# Mutations in a minibinder against a Chloroflexota nucleotidyltransferase domain-containing protein

The target is a nucleotidyltransferase domain-containing protein from Chloroflexota.

Target sequence: MSRTVTMSDASRVAYWQQRQVEVKKRNQGLAKQARQDARQIAAFLAKHYGVQKVVLFGSLATGPFTADSDIDLAVAGLPVADFFQAYGELMALSDFIIDLKPLEKVDPHFYQRVMTQGEVIYEAIHSG

Starting binder: MSPRERKYPIRKRRQIETIAEAAQLHNELVAEGRKHGLTKEDKDEIFMAVFNLMERRIAALRN

Modelled complex:
Amino acid sequence: MSRTVTMSDASRVAYWQQRQVEVKKRNQGLAKQARQDARQIAAFLAKHYGVQKVVLFGSLATGPFTADSDIDLAVAGLPVADFFQAYGELMALSDFIIDLKPLEKVDPHFYQRVMTQGEVIYEAIHSG
Amino acid sequence: MSPRERKYPIRKRRQIETIAEAAQLHNELVAEGRKHGLTKEDKDEIFMAVFNLMERRIAALRN
């Protein structure tokens, strides 16, 4: 009566192929939510701290983005006196972990990677 | 344990705590340093020391 279904090798391959499709779809949904969160964080930083630029980088910019991925942001124009307070406040705007880098303080190699592979999601209209 | 800490997975809660600790340490070092006169270079060095310490502690939480 209660016979278990025995899977052939072809059926096991098809199972794994379908599972990979579902994981990809889930990760795409997570990336969409994370990008919405990143834009809300950038708007918060612009409104409350007057930052000059926010750059999205890392796996959210270049893929793949998964449930264990962080939102990686670099910010220009956030004074050092405000940095840790702003960082703590923006953590509440997302369920994802946020990694915030001060663009003016990163080493030149990291800066070049961020500016070439990253996506500017906020930039102030006037810098001077 | 605060309600905000219970809202998040353990890794995120510990990162929030690490950021708060960095904020407190930075404020303490700046306040103490002001008793002796701080240049802009001193403030930048204090910031970078605290920021790098925070980053190493957060990296240790990742795995």

All structures and changes in binding described here are predicted rather than measured.

## Phenylalanine in place of Tyr8, glutamine in place of Lys12, glycine in place of Ala22

In silico, this design's affinity falls far below that of the starting binder, which remains the working design. All three positions lie in the binder's first helix. Originally, Tyr8 grazes the target's Ala92 and Asp95, Ala22 meets its Phe84, and Lys12 hydrogen-bonds to the backbone of its Met91, Ser94 and Phe96. The variant has no reliable placement, and no single mutation can be blamed.

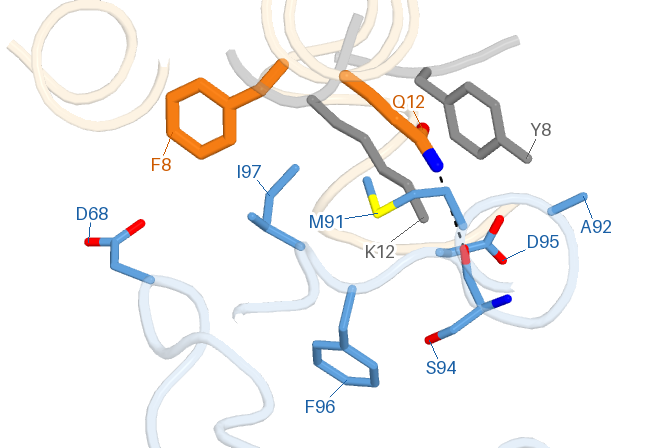
Glutamine in place of Lys12 and phenylalanine in place of Tyr8 near the target's Met91, Ser94 and Phe96, with old side chains gray, new ones orange and target residues blue. Each close-up shows one of several predicted models, with close polar atoms joined by dashes; the text goes by what most predictions agree on, which may be fewer bonds.

## Isoleucine in place of Lys12, valine in place of Asp44, phenylalanine in place of Met54

The prediction for this combination is sharply reduced binding, with no dependable pose. Besides changing Lys12, it removes a salt bridge from Asp44, in the second helix, to the target's Lys105, and alters Met54, which rests against the target's Phe84 and Tyr87. Any of these could be responsible.

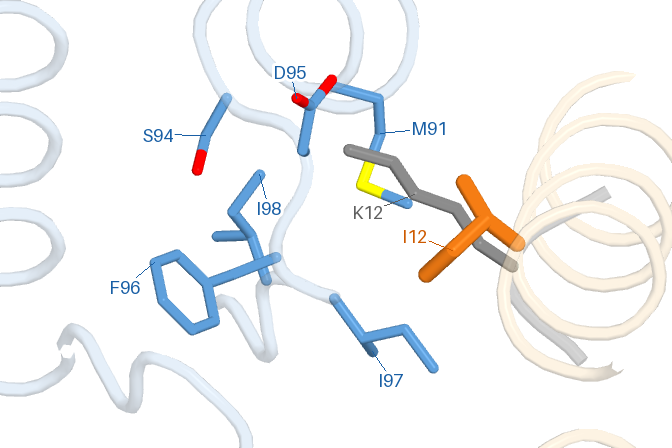
Isoleucine in place of Lys12, overlaid on the earlier pose beside the target's Met91, Ser94 and Phe96.

## Tryptophan in place of Met54

This mutation alone is likely a major setback for binding. The flexible methionine fits against the target's Phe84 and Tyr87, and a large, rigid indole may not be accommodated there, though the variant's pose is too uncertain to confirm a clash.

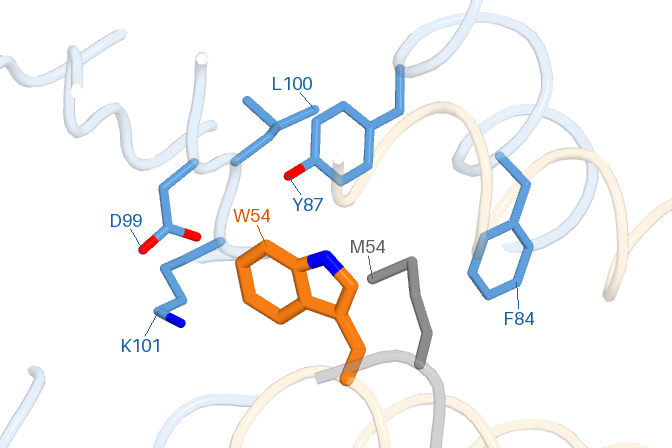
Tryptophan in place of Met54, overlaid on the earlier pose near the target's Phe84 and Tyr87.

## Isoleucine in place of Lys12

With only this mutation, the binder is expected to bind far less readily, and it finds no settled position. Lysine lies along the target's Met91, Phe96 and Ile97 while donating hydrogen bonds to the backbone. Isoleucine has neither the reach nor the amino group, which probably explains the loss.

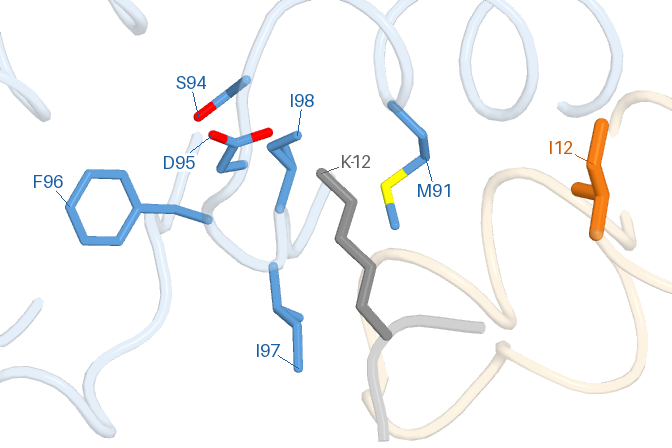
Isoleucine in place of Lys12, superposed on the earlier pose with the target's Met91 and Ser94 to Ile98.

## Arginine in place of Lys12, arginine in place of His26, glutamine in place of Phe47

If these mutations were made, binding would probably be severely compromised. Arginine keeps the charge at position 12 but changes its shape. His26 originally touches the target's Phe84, and Phe47 covers its Val80, Phe83, Phe84, Pro102 and Lys105, a largely nonpolar patch that may suit glutamine poorly. No trustworthy pose emerges, and the causes cannot be separated.

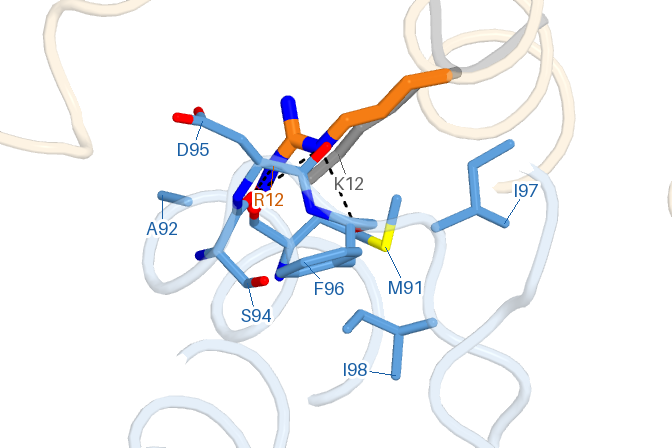
Arginine in place of Lys12 near the target's Met91, Ser94 and Phe96.

## Phenylalanine in place of His26

Computed affinity improves, and this becomes the working design. Where histidine touches only the target's Phe84, phenylalanine also reaches Val80 and Ala81. The wider nonpolar contact may help in this setting, as may new contacts from the binder's Tyr8 to the target's Phe96 and Ile97.

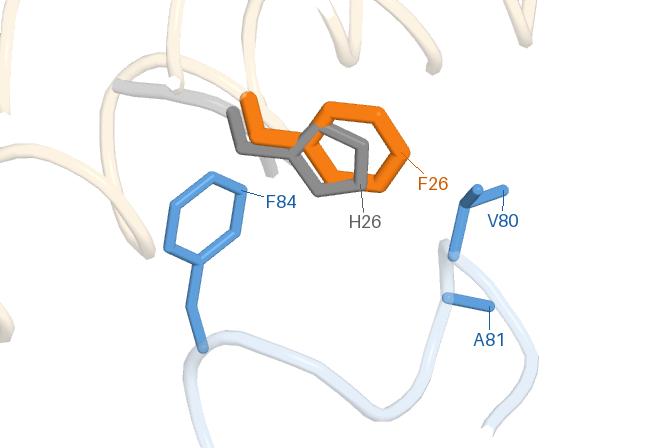
Phenylalanine in place of His26 with the target's Val80, Ala81 and Phe84.

## Proline in place of Ala22

Here the prediction is a steep loss of binding, without a credible pose. Alanine sits against the target's Phe84 from within the first helix. Proline lacks the amide hydrogen needed for helical bonding and plausibly distorts this segment.

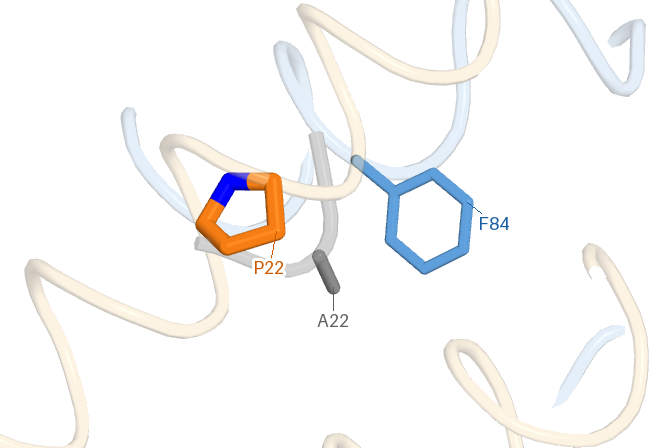
Proline in place of Ala22, overlaid on the earlier pose beside the target's Phe84.

## Leucine in place of Gln15

This mutation is likely an improvement in binding and is carried forward. Glutamine touches the target's Met91 and hydrogen-bonds to Tyr87 and the Ile98 backbone, whereas leucine lies against Met91 and Ile97. Nonpolar contact seems to be worth more here than those bonds, even though the binder's Arg11 also loses its salt bridge to the target's Asp70.

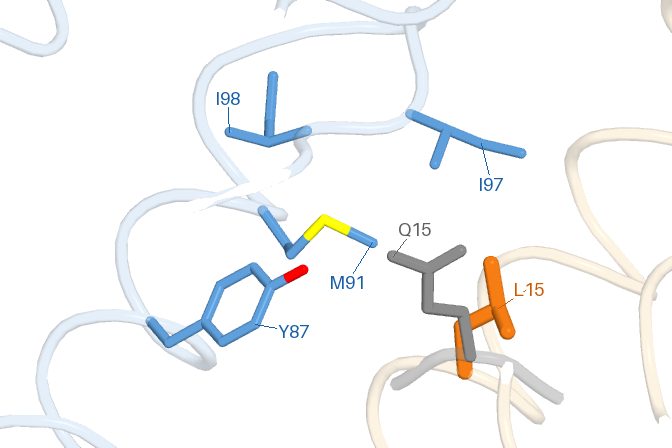
Leucine in place of Gln15 among the target's Tyr87, Met91, Ile97 and Ile98.

## Alanine in place of Glu21, asparagine in place of Ala23, threonine in place of Phe26

This design is expected to bind about as readily as the working design and is not kept. Position 21 makes no lasting contact with either side chain. Asparagine adds the target's Gln85 to alanine's contact with Phe84, while threonine gives up Val80 and Ala81 and only brushes Phe84. Gains and losses may cancel, or each may be small.

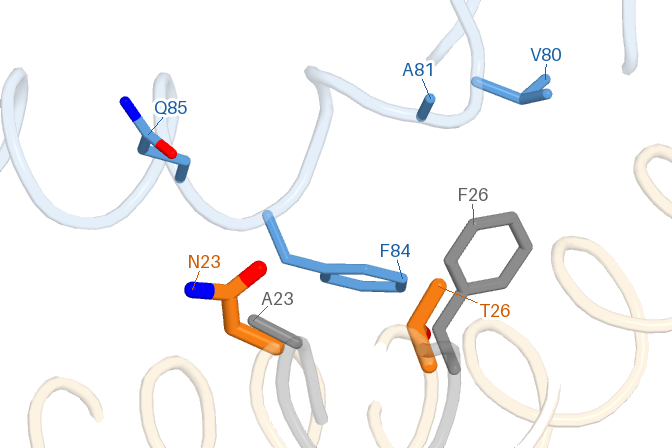
Asparagine in place of Ala23 and threonine in place of Phe26 near the target's Val80, Ala81, Phe84 and Gln85.

## Asparagine in place of Ala23, leucine in place of Lys43, lysine in place of Ile58

If these mutations were made, binding would probably improve, and all three enter the working design. Asn23 again reaches the target's Gln85, and Leu43 meets Val80 as lysine does. Ile58 scarcely reaches the target's Tyr87, but Lys58 hydrogen-bonds to it and forms a salt bridge with Asp99, despite the like charge of nearby Lys101. These polar contacts are a plausible explanation, but no design isolates them.

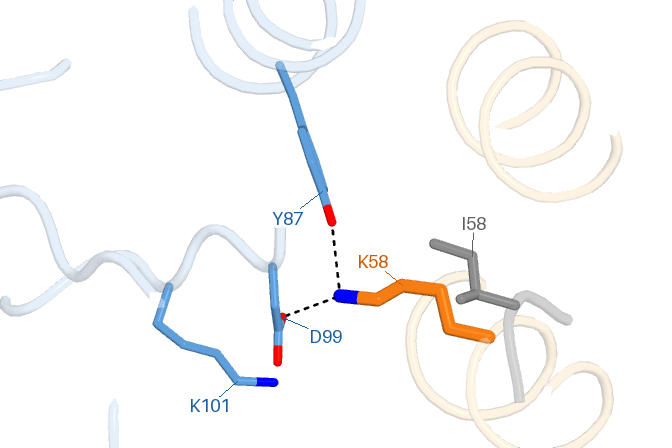
Lysine in place of Ile58 with the target's Tyr87, Asp99 and Lys101.

## Methionine in place of Glu5

In silico, affinity is on par with the working design, which stands. Glutamate, early in the first helix, forms a salt bridge with the target's Arg26 and touches Ala67, while methionine makes no persistent contact. This peripheral salt bridge appears dispensable.

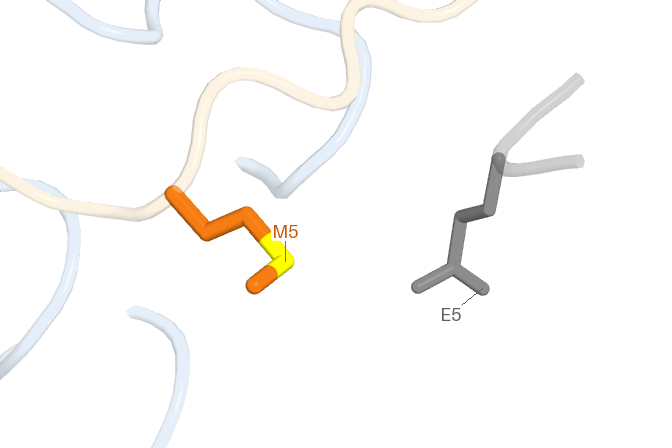
Methionine in place of Glu5, with the old binder laid onto the new pose and no target residue close enough to draw.

## Tyrosine in place of Phe51

The predicted effect on binding is negligible, so phenylalanine stays. Both rings contact the target's Phe83, Phe84 and Pro102 from the second helix, suggesting that the added hydroxyl is tolerated but contributes little.

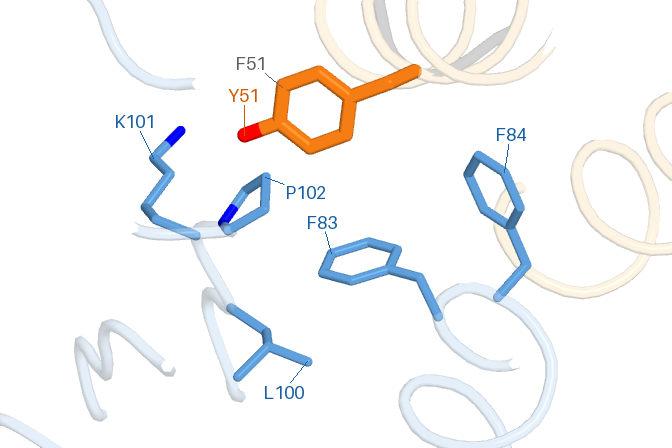
Tyrosine in place of Phe51 beside the target's Phe83, Phe84 and Pro102.

## Leucine in place of Val50

This mutation likely makes little difference to binding and is set aside. Either side chain meets the target's Phe84, but with leucine the binder's Phe51 loses contact with that ring, so the extra bulk may merely redistribute the packing.

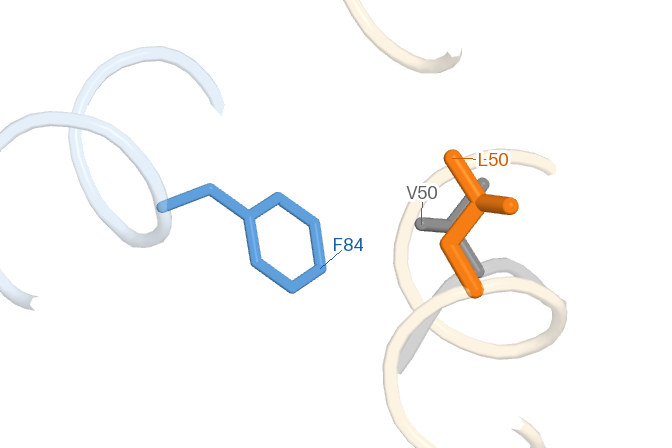
Leucine in place of Val50 next to the target's Phe84.

## Asparagine in place of Glu55

The modelled binder engages the target much as before, and glutamate is retained. It forms a salt bridge with the target's Lys101 but also lies near the negative Asp99. Asparagine only skims Lys101, so an attraction and a repulsion may disappear together.

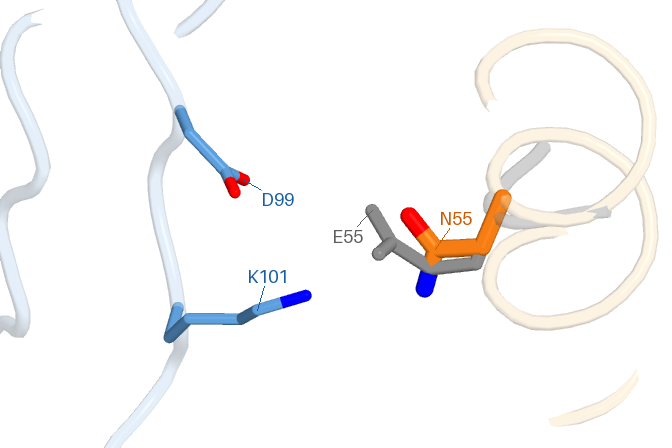
Asparagine in place of Glu55 near the target's Asp99 and Lys101.

## Histidine in place of Phe26

If histidine were restored, binding would probably be about the same, so the working design keeps phenylalanine. Both rings now touch the target's Ala81 and Phe84, and neither reaches Val80. Phenylalanine's earlier advantage therefore seems to depend on the rest of the binder.

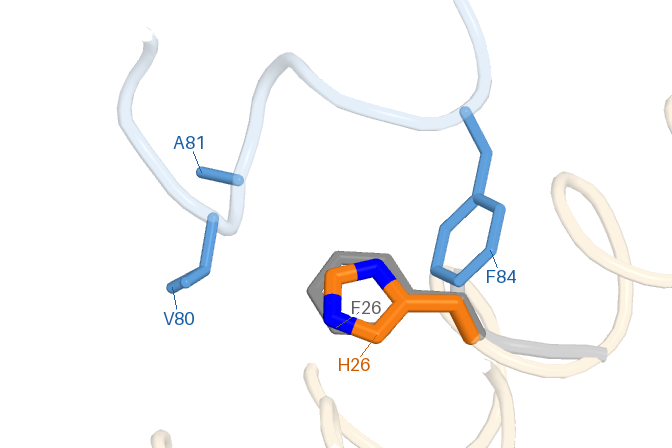
Histidine in place of Phe26 with the target's Val80, Ala81 and Phe84.

## Tyrosine in place of Asn23

Computed affinity is level with the working design, and the mutation is not adopted. Tyrosine keeps the contacts with the target's Phe84 and Gln85 and adds a hydrogen bond to Gln85. The binder's Phe51 meanwhile loses Phe84, which may offset any gain.

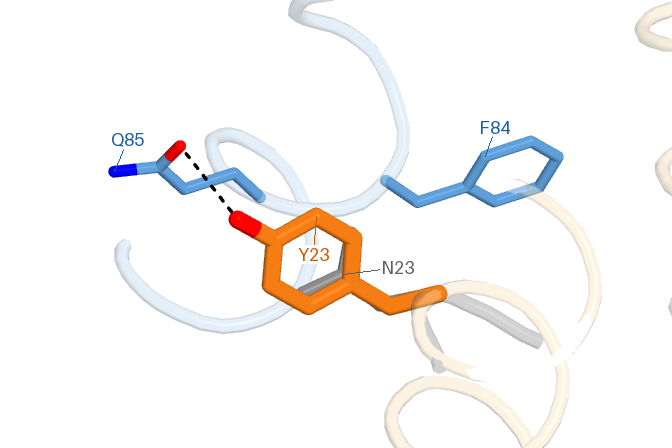
Tyrosine in place of Asn23 beside the target's Phe84 and Gln85.

## Methionine in place of Phe47

The prediction is essentially unchanged binding, and phenylalanine remains. Methionine gives up the target's Lys105 but still covers Val80, Phe83, Phe84 and Pro102. This patch apparently accepts a sizeable nonpolar side chain that is not aromatic.

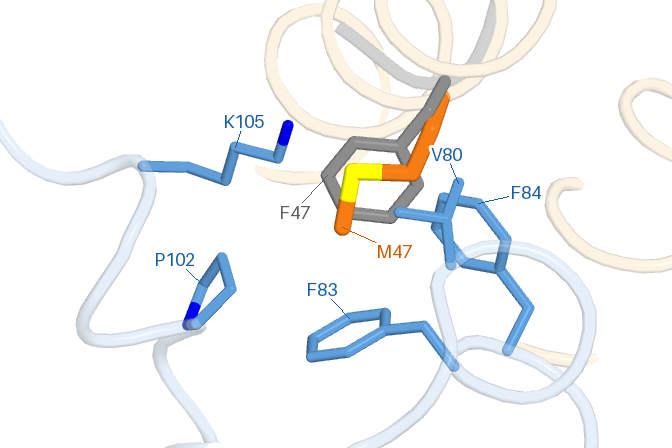
Methionine in place of Phe47 with the target's Val80, Phe83, Phe84, Pro102 and Lys105.

## What the predictions favor

The best design overall carries leucine in place of Gln15, asparagine in place of Ala23, phenylalanine in place of His26, leucine in place of Lys43 and lysine in place of Ile58. Its interface is modelled with confidence, and its predicted binding is far better than the starting binder's.

Final binder: MSPRERKYPIRKRRLIETIAEANQLFNELVAEGRKHGLTKEDLDEIFMAVFNLMERRKAALRN

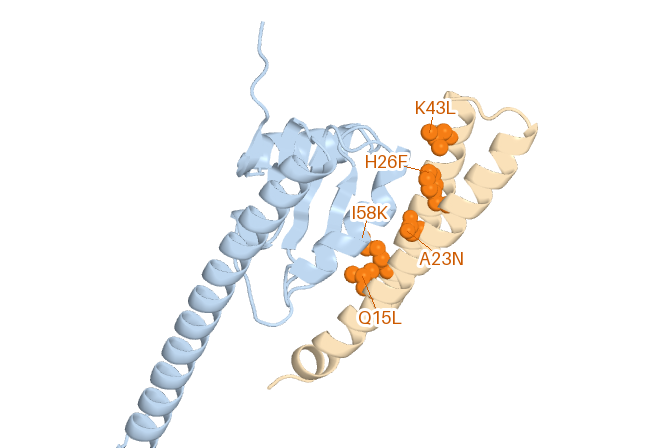
The final complex, with the target pale blue, the binder pale orange and side chains that differ from the start as orange spheres.

The predictions favor nonpolar coverage of the target's helix from Val80 to Met91. The binder's Leu15, Ile16 and Ile19 cover Met91, while its Ala22, Phe26, Phe47, Val50, Phe51 and Met54 surround Phe84. There is latitude for histidine at 26, methionine at 47, leucine at 50 and tyrosine at 51 or 23.

Among polar positions, the predictions favor keeping the binder's Lys12 against the target's backbone at Met91 and Ser94 and, more tentatively, lysine at 58 facing the target's Tyr87 and Asp99. The salt bridges from the binder's Glu5 and Glu55 appear optional. The mutations to avoid are isoleucine in place of Lys12, proline in place of Ala22 and tryptophan in place of Met54, each of which alone causes a large predicted loss of binding.